# Substitutions in a nanobody against an NAD(P)H-binding protein

The target is an NAD(P)H-binding protein from Actinomycetota.

Target sequence: MSRVIIFGGHGKVALLASPLLVANGHQVTAVIRNPDHVDEVAASGATPVVADVEKLDVEALTELVQGNDIVVWSAGAGGGNPARTRAVDQVAAIASMDAAVAAGIKRYVMVSYLVVRRGFDLGG

Starting nanobody, numbered sequentially along the chain: QVQLVESGGGLVQAGGSLRLSCAASGSSGPLDLMGWYRQAPGKQREVVATSIGAHYLYYADSVKGRFTISRDNDKNTVDLQMNNLKPEDTADYYCRALNFYPEDGYSRYWGQGTQVTVSS

The two are predicted to dock like this:
């Protein structure tokens, strides 16, 4: 039984993954930016947390992820925010990796919707 | 502005209990994260326990099973029940709060601290 935190918790992947993870006995926290999505996320079995991850520094992100076994970065993977750029998403993803390390979390999964995929696993 | 005021610290014998309380004033609503950190002399400040909302709880391994964090959103307080205290729990205990969706881009706070001394 693991605690999983998913950034981009209203994205297509997260909405598919959350009920499967919960059905397998995991606890899922779904980080979302838009509070209008709270009810749909909760219906998937995940606990919603509304956060503007672009405005959080590594220290605040560390506090947000603390106690989880796995961080899943799924922000920007099919979740359309037309005002966001890929560079902003990369900065936030790097900050979440630093937060995972600072919190002692050993598993990080990055999700991408691009046609050509180079999956990676940071180990641990 | 938001201010955090701790209470409940003091001197206690090993095996004893204390309850810390932290009240947030000046906030228009509940804070996203509230919790407790501690700093022993000569050590870095470390997380003890945090609560995001009422149900997303974290405890440091050193306090699991002995400490219980709880929140009262109506009173805007966070408490730390500390049982089976050990001399290594001796530290200044600091209340911590922050919002993950700040309107003005920033909302994080520390209390002034309350001293806990556990004698053997």
């Amino acid at each position: 039984m693991s605690r999983v935190i998913i950034f981009g918790g209203h994205g297509k992947v997260a909405l598919l993954a959350s009920p499967l993870l919960v059905a397998n006995g995991h606890q899922v926290t779904a980080v979302i930016r838009n509070p209008d999505h709270v009810d749909e996320v909760a219906a998937s079995g995940a606990t919603p947390v509304v956060a503007d991850v672009e405005k959080l520094d590594v220290e605040a992100l560390t506090e947000l992820v603390q106690g989880n076994d796995i961080v899943v970065w799924s922000a920007g993977a099919g979740g359309g925010n037309p005002a966001r750029t890929r560079a902003v998403d990369q900065v936030a993803a790097i900050a979440s990796m630093d937060a995972a390390v600072a919190a002692g979390i050993k598993r990080y999964v990055m999700v991408s919707y691009l046609v050509v995929r180079r999956g990676f696993d940071l180990g641990g | 502005q938001v201010q955090l005021v701790e209470s409940g610290g003091g001197l206690v014998q090993a095996g004893g209990s204390l309850r810390l309380s932290c009240a947030a004033s000046g906030s228009s609503g509940p804070l996203d994260l509230m919790g407790w950190y501690r700093q022993a002399p000569g050590k870095q400040r470390e997380v003890v326990a945090t609560s995001i909302g009422a149900h997303y709880l974290y405890y440091a391994d050193s306090v699991k099973g002995r400490f219980t964090i709880s929140r009262d959103n109506d009173k805007n307080t966070v408490d730390l029940q500390m049982n089976n205290l050990k001399p290594e729990d001796t530290a200044d205990y600091y209340c911590r709060a922050l919002n993950f969706y700040p309107e003005d881009g920033y909302s994080r706070y520390w209390g002034q601290g309350t001293q806990v001394t556990v004698s053997s």

All structures and binding outcomes here are computational predictions, and none comes from an assay.

## L57T

What happens when L57T puts a small polar side chain in the binder's CDR2 loop?

Predicted binding is essentially unchanged, and the starting design stays. Leu57 and Thr57 each hydrogen-bond to target Arg3 through the binder's backbone, which probably explains why the side chain can be exchanged.

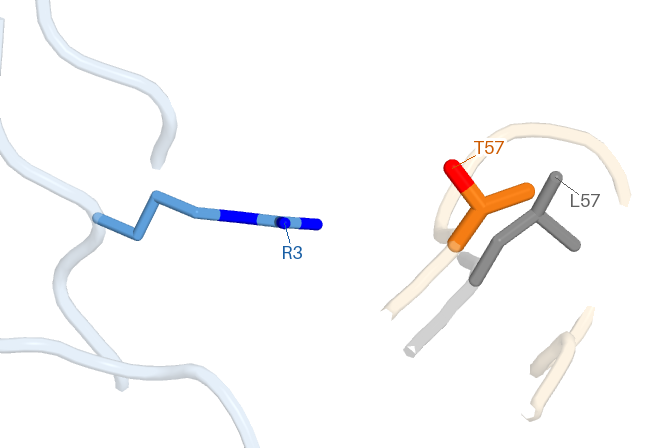
L57T beside target Arg3, with the old side chain in gray, the new one in orange and the target in blue. Only one of the repeated predictions is pictured each time, with dashes for its possible hydrogen bonds; a bond that most other predictions lack is treated as absent in the text.

## Y56N

How does the binder fare when Y56N replaces a CDR2 aromatic ring with a short amide?

The modelled interface improves, and Y56N is carried forward. Tyr56 lies against target Arg3, Thr29 and Asn68, with hydrogen bonds to target Asn68 and the Leu64 backbone. Asn56 trades these for a hydrogen bond to target Arg3. Binder His55 gains a backbone hydrogen bond to target Gln27, while binder Tyr101 leaves target Asp52. The smaller residue may let CDR2 settle better against the target's strands.

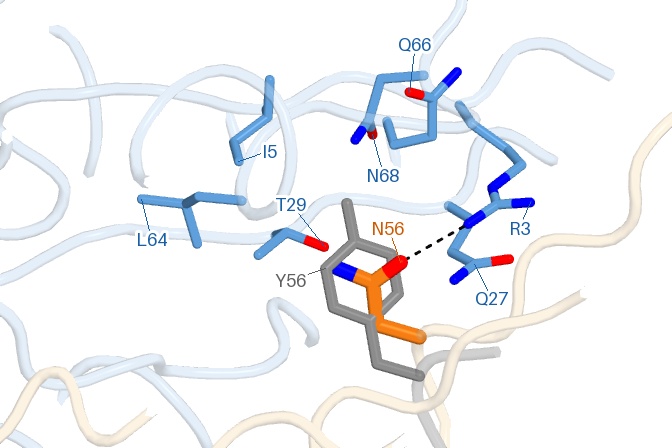
Y56N with nearby target residues, including Arg3, Gln27, Thr29, Leu64 and Asn68.

## L98F

What does a larger hydrophobic side chain, L98F, do in CDR3?

It is predicted to diminish binding sharply relative to the best design so far. Leu98 rests on target Ala60, in a helix, whereas Phe98 meets target Glu63. Binder Leu33 loses its contact with that glutamate, binder Ile52 leaves target Leu64, and binder Arg96 loses its salt bridge to target Glu59. Binder Lys64 also comes near target Arg3, another positive charge. The ring seems to push the binder out of position.

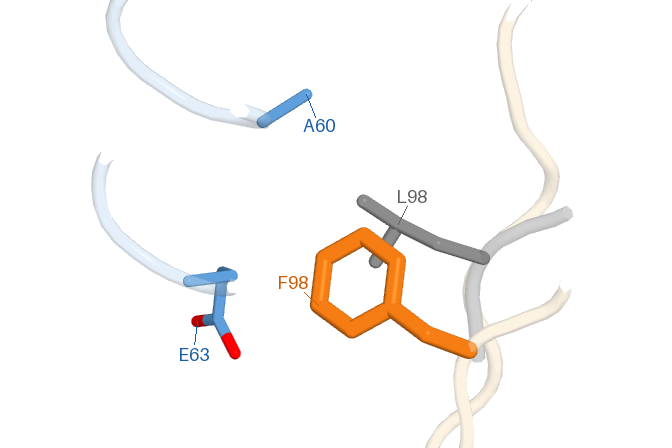
L98F beside target Ala60 and Glu63.

## H55N, L57Y and R96K

What follows from combining H55N and L57Y in CDR2 with R96K in CDR3?

This candidate is much less likely to bind, by the model. Arg96 forms salt bridges with target Glu59 and Glu63, but Lys96 pairs only with Glu63. Asn55 lacks the backbone hydrogen bond from His55 to target Gln27, while Tyr57 preserves the one to target Arg3. Arginine's broad charged group may span the glutamates better than lysine's, although the CDR2 substitutions could share the blame.

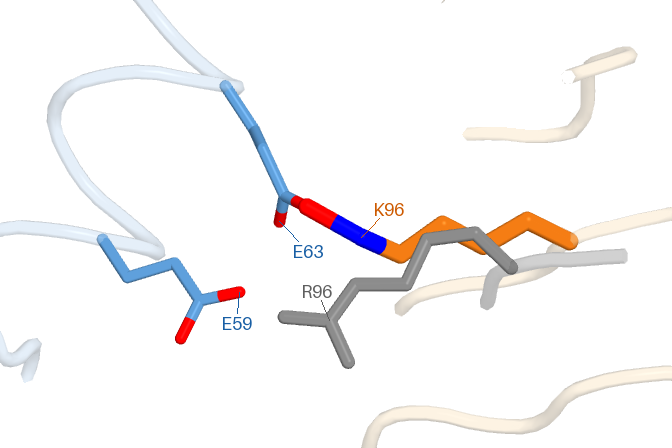
R96K with target Glu59 and Glu63.

## L98I

Does L98I, which only moves a branch in a CDR3 side chain, make a difference?

Yes, its predicted effect is negative. Ile98 contacts target Glu63 in place of Ala60, and binder Arg96 loses its salt bridge to target Glu59. Leucine and isoleucine are equal in size and similarly hydrophobic, so shape appears to matter against this helix.

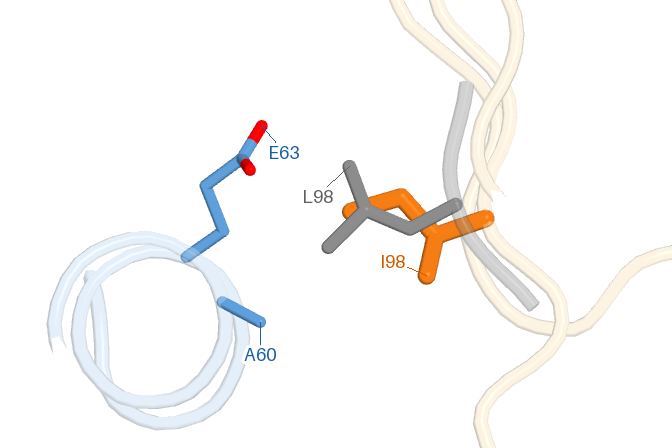
L98I next to target Ala60 and Glu63.

## R96N

What if R96N makes this charged CDR3 residue short and neutral?

The substitution is predicted to destabilize the complex. The salt bridges to target Glu59 and Glu63 disappear, and Asn96 only grazes the latter. Among other losses, binder Arg108 no longer pairs with target Asp57. New contacts, such as binder Phe100 against target Val49, do not make up the difference, which suggests that this acidic patch needs a long, positive partner.

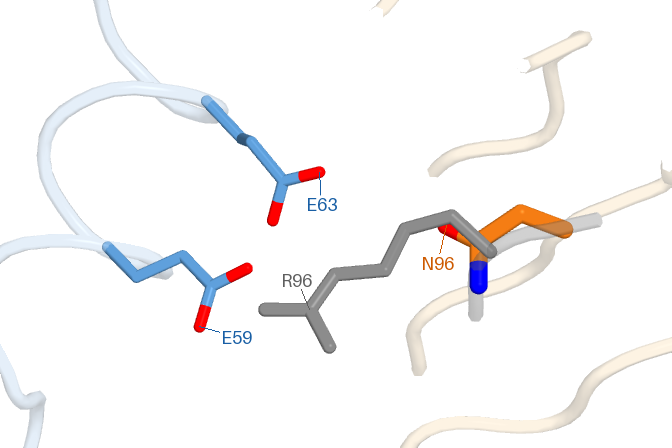
R96N with target Glu59 and Glu63.

## Y58N

How does Y58N, another exchange of tyrosine for asparagine in CDR2, turn out?

The modelled interface deteriorates. Both Tyr58 and Asn58 lie against the target loop at Gln66 and Gly67, so the contacts do not explain the result. A broad ring may simply cover the backbone around a glycine better than a small amide can.

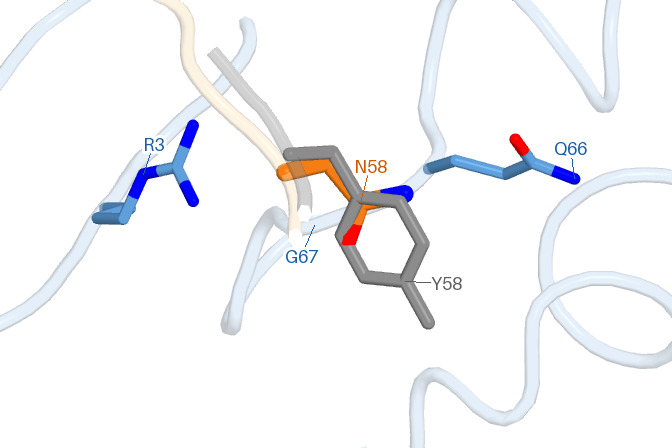
Y58N near target Arg3, Gln66 and Gly67.

## I52V, L98N and Y101L

What comes of I52V in CDR2 together with L98N and Y101L in CDR3?

The combination is predicted to diminish binding. Val52 keeps isoleucine's contact with target Val49 but no longer reaches target Leu64. Asn98 hydrogen-bonds to target Glu63 instead of resting on Ala60, and Leu101, like the tyrosine it replaces, only brushes target Val50. Binder Phe100 picks up target Ala60, yet poorer hydrophobic fit along the helix remains a plausible cause.

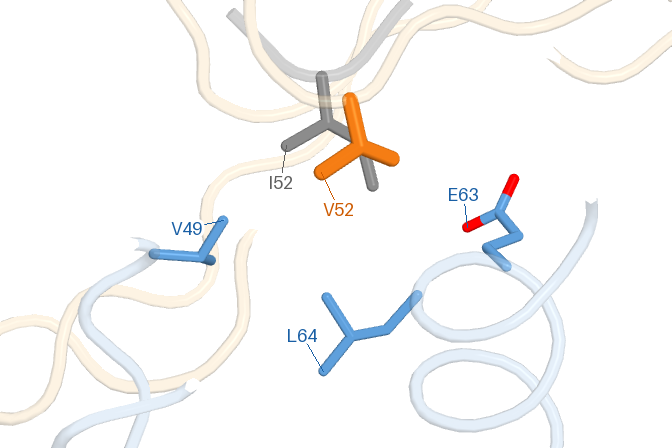
I52V among target Val49, Glu63 and Leu64.

## D32Q, Y58F and R108K

How does the binder respond to D32Q in CDR1, Y58F in CDR2 and R108K in CDR3?

Together they are predicted to boost binding, and all three join Y56N in the best design so far. Asp32 hardly reaches target Val50, whereas the longer, neutral Gln32 hydrogen-bonds to its backbone. Phe58 still covers target Gln66 and Gly67, and Lys108 maintains the salt bridges to target Asp57 and Glu59. The new hydrogen bond is an attractive explanation, but no candidate tests D32Q alone.

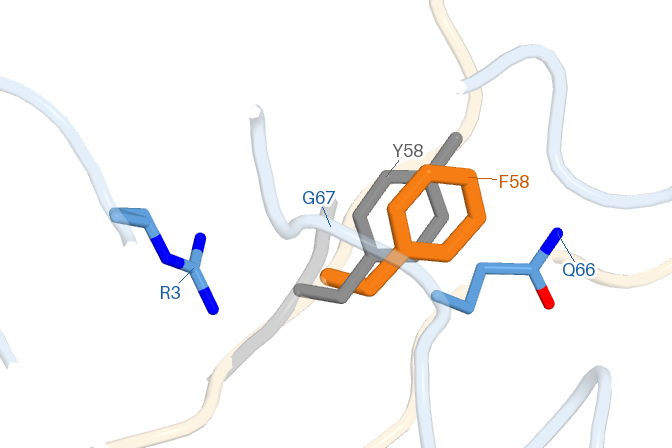
Y58F near target Arg3, Gln66 and Gly67.

## R96V, F100R and Y106W

What happens when CDR3 takes R96V, F100R and Y106W at once?

By the model, this candidate is far less likely to bind. It has no reliable predicted placement, so its contacts are unknown. In the best design so far, Arg96 pairs with target Glu59 and Glu63, Phe100 sits among target Ala51, Leu56 and Leu64, and Tyr106 touches target Leu56 and Ala60 while hydrogen-bonding to target Asp57. Valine cannot form salt bridges, and arginine probably suits the hydrophobic patch poorly.

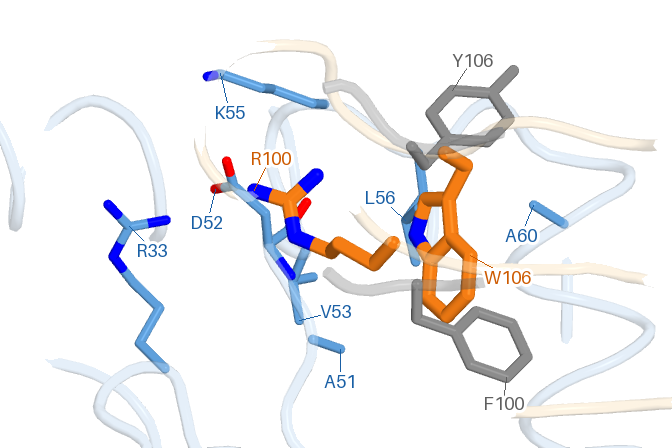
F100R and Y106W laid onto the earlier design's pose, with target residues including Ala51, Asp52, Leu56 and Ala60.

## L33R, L57F and Y106N

Where do L33R in CDR1, L57F in CDR2 and Y106N in CDR3 lead?

Their predicted effect is negative. Arg33 keeps leucine's packing against target Glu63 and adds a salt bridge and a hydrogen bond to that residue's backbone. However, Asn106 has no lasting contact with the target, and binder His55 and Phe57 lack the backbone hydrogen bonds to target Gln27 and Arg3. These losses may outweigh the new charge pair.

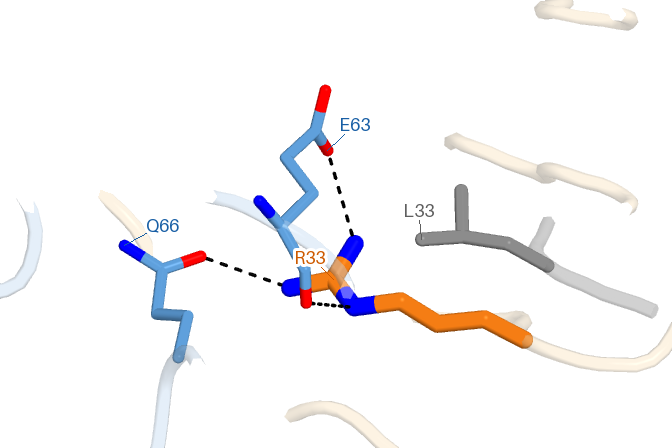
L33R beside target Glu63 and Gln66.

## N56S, L57Q and L98Y

What is the effect of N56S and L57Q in CDR2 alongside L98Y in CDR3?

The set is predicted to destabilize the complex. CDR2 changes little: Asn56 by now only skims the target, as does Ser56, and Gln57 retains the backbone hydrogen bond to target Arg3. Tyr98 keeps contact with target Ala60 but extends onto Glu63. Binder Pro102 gains packing, while binder Phe100 loses its backbone hydrogen bond to target Asp52 and binder Tyr101 leaves target Ala51. The bulkier Tyr98 may be displacing CDR3.

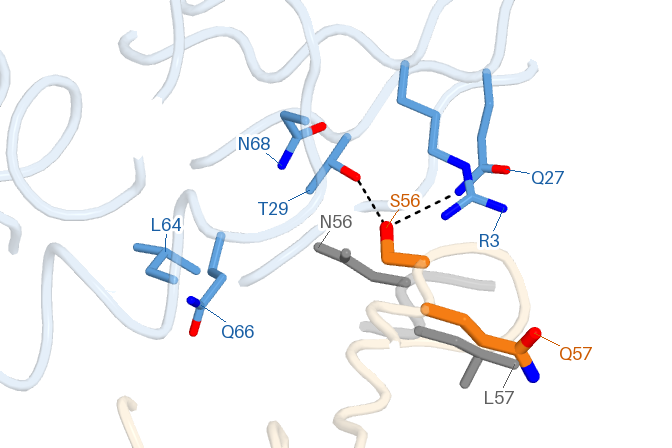
N56S and L57Q with target residues including Arg3, Gln27 and Thr29.

## L57D, R96F and F100L

How does a candidate with L57D in CDR2 and R96F and F100L in CDR3 compare?

The modelled interface deteriorates severely. Phe96 touches target Glu63 but cannot replace arginine's salt bridges. Leu100 holds on to target Ala51 alone, giving up target Leu56, Leu64 and the backbone bond to Asp52. Binder Asp57 loses the backbone hydrogen bond to target Arg3 despite their opposite charges. With several regions disturbed, no single substitution can be blamed.

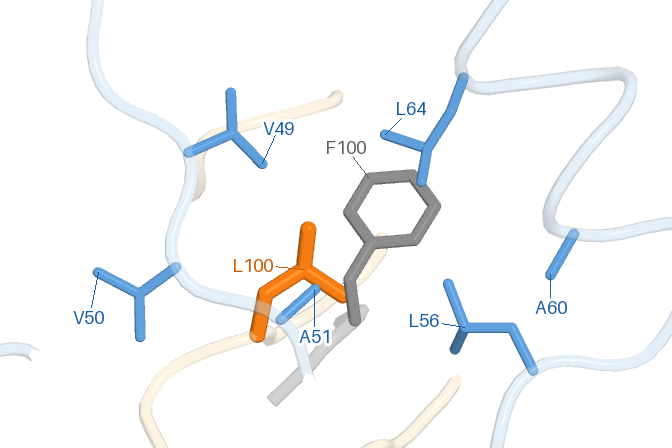
F100L among target residues including Ala51, Leu56 and Leu64.

## L57T again

Does L57T in CDR2 behave differently in the updated binder?

No, its predicted effect is again neutral, and Leu57 stays. Threonine preserves the backbone hydrogen bond to target Arg3, supporting the idea that this position works mainly through its main chain.

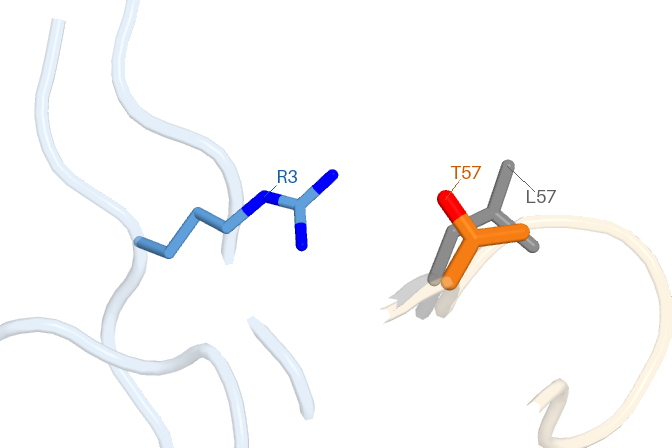
L57T next to target Arg3.

## P102T

What happens when P102T removes a rigid proline from CDR3?

The candidate is about as likely to bind, by the model, and is not adopted. Neither Pro102 nor Thr102 makes persistent contact with the target, which may explain the tolerance. Binder Tyr106 gains packing against target Asp57 without evident benefit.

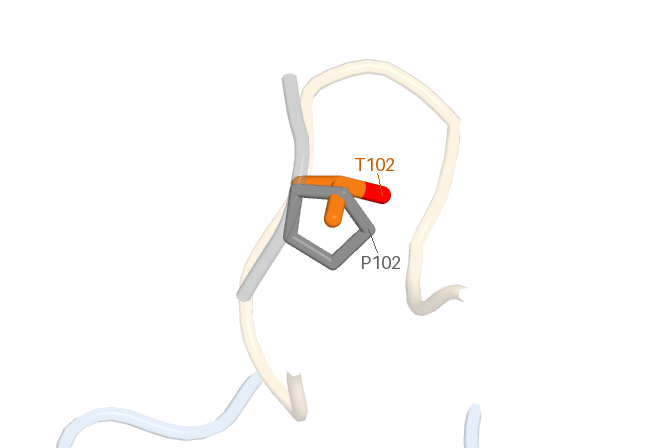
P102T, with no target residue close enough to be drawn.

## L98I again

How does L98I in CDR3 fare in the updated binder?

Once more, it is predicted to diminish binding. The side chain again shifts from target Ala60 to Glu63. This time binder Phe100 loses its backbone hydrogen bond to target Asp52, while binder Tyr101 gains a hydrogen bond to the backbone of target Arg33. Every replacement for Leu98 contacts target Glu63, hinting that leucine fits because it avoids crowding that residue.

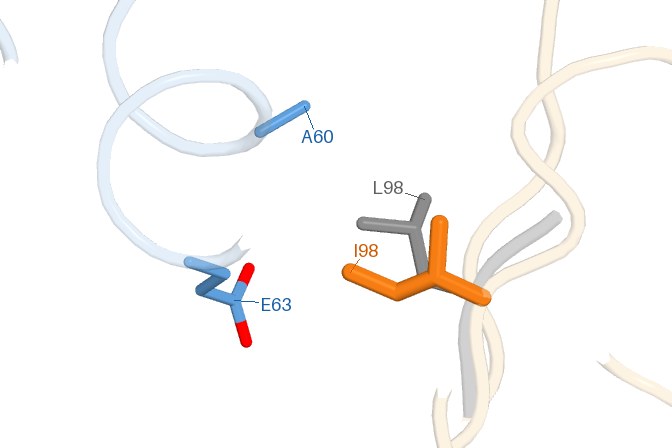
L98I beside target Ala60 and Glu63.

## H55G, Y101D and Y106A

What results from removing rings with H55G in CDR2 and Y101D and Y106A in CDR3?

The modelled interface deteriorates. Tyr101 at this stage lies against target Pro35, Val50 and Ala51, but Asp101 merely grazes Val50. Ala106 scarcely reaches target Leu56 and Ala60 and loses the hydrogen bond to target Asp57. Gly55 lacks the backbone bond to target Gln27, and those to target Arg3 and Asp52 also vanish. New contacts from binder Pro102 and Glu103 apparently cannot compensate.

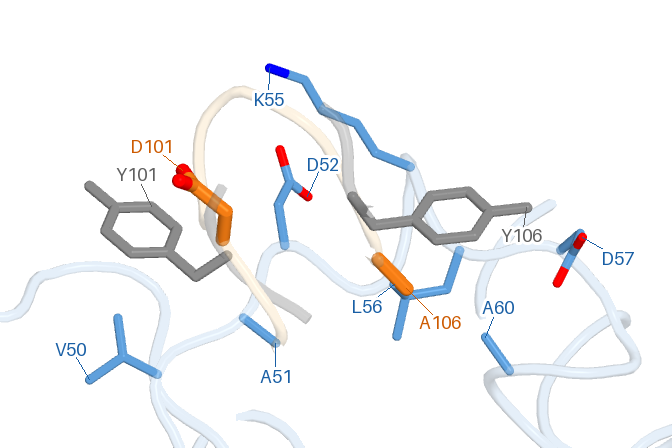
Y101D and Y106A with target residues including Val50, Ala51, Leu56, Asp57 and Ala60.

## L57F, R96P and F100L

What do L57F in CDR2 and R96P and F100L in CDR3 do together?

They are predicted to destabilize the complex greatly. The model cannot place this candidate with confidence, so any explanation rests on the old contacts. Proline removes the charge that pairs with target Glu59 and Glu63 and may distort the base of CDR3. Leu100 offers less surface than phenylalanine to target Ala51, Leu56 and Leu64.

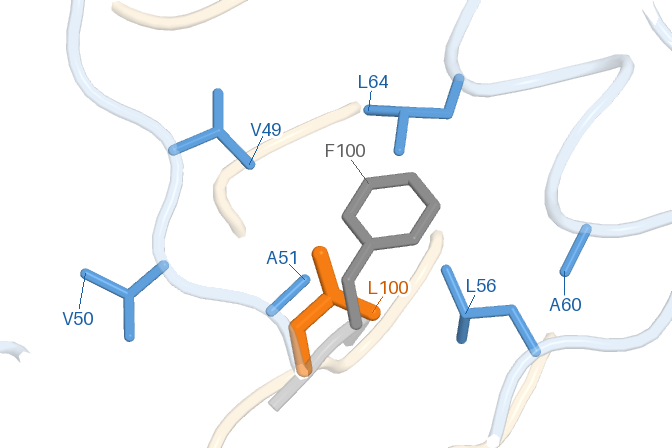
F100L with target residues including Ala51, Leu56, Ala60 and Leu64.

## The final design: D32Q, Y56N, Y58F and R108K

The best design overall carries these four substitutions. By the model, it is more likely to bind than the starting nanobody, and its interface is predicted with confidence.

Final sequence: QVQLVESGGGLVQAGGSLRLSCAASGSSGPLQLMGWYRQAPGKQREVVATSIGAHNLFYADSVKGRFTISRDNDKNTVDLQMNNLKPEDTADYYCRALNFYPEDGYSKYWGQGTQVTVSS

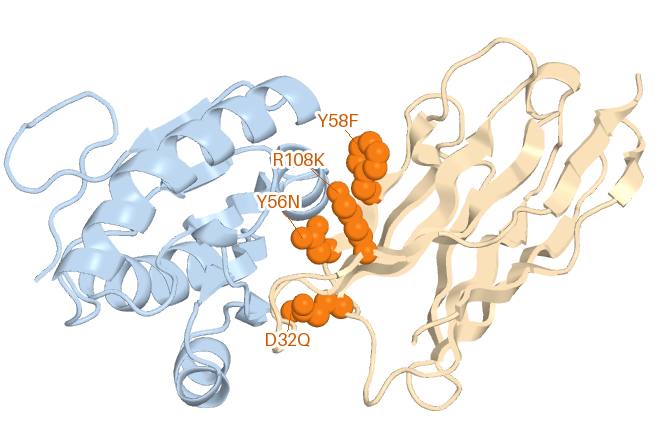
The whole final complex, with the target in pale blue, the binder in pale orange and side chains that differ from the start as orange spheres.

## What this target wants from a binder

The predictions favor positive side chains facing target Asp57, Glu59 and Glu63: arginine at binder position 96, and lysine or arginine at 108. Beside these charges, they favor closely fitted hydrophobic packing, with binder Leu98 on target Ala60, binder Ile52 on target Leu64, and binder Phe100 among target Ala51, Leu56 and Leu64. Binder Tyr101 and Tyr106 extend that surface, although the evidence for positions 52, 100, 101 and 106 comes only from combined substitutions. Binder Leu33 and framework Tyr37 also engage target Glu63.

In CDR2, the predictions favor asparagine over tyrosine at 56, an aromatic ring at 58, and a backbone at 55 and 57 that can hydrogen-bond to target Gln27 and Arg3. In CDR1, Gln32 supplies an amide that reaches the backbone of target Val50.

Threonine is tolerated at binder positions 57 and 102 without predicted gain. The predictions argue against removing the charge at 96, reshaping or enlarging Leu98, and trading the aromatic rings at 58, 100, 101 and 106 for smaller or charged side chains.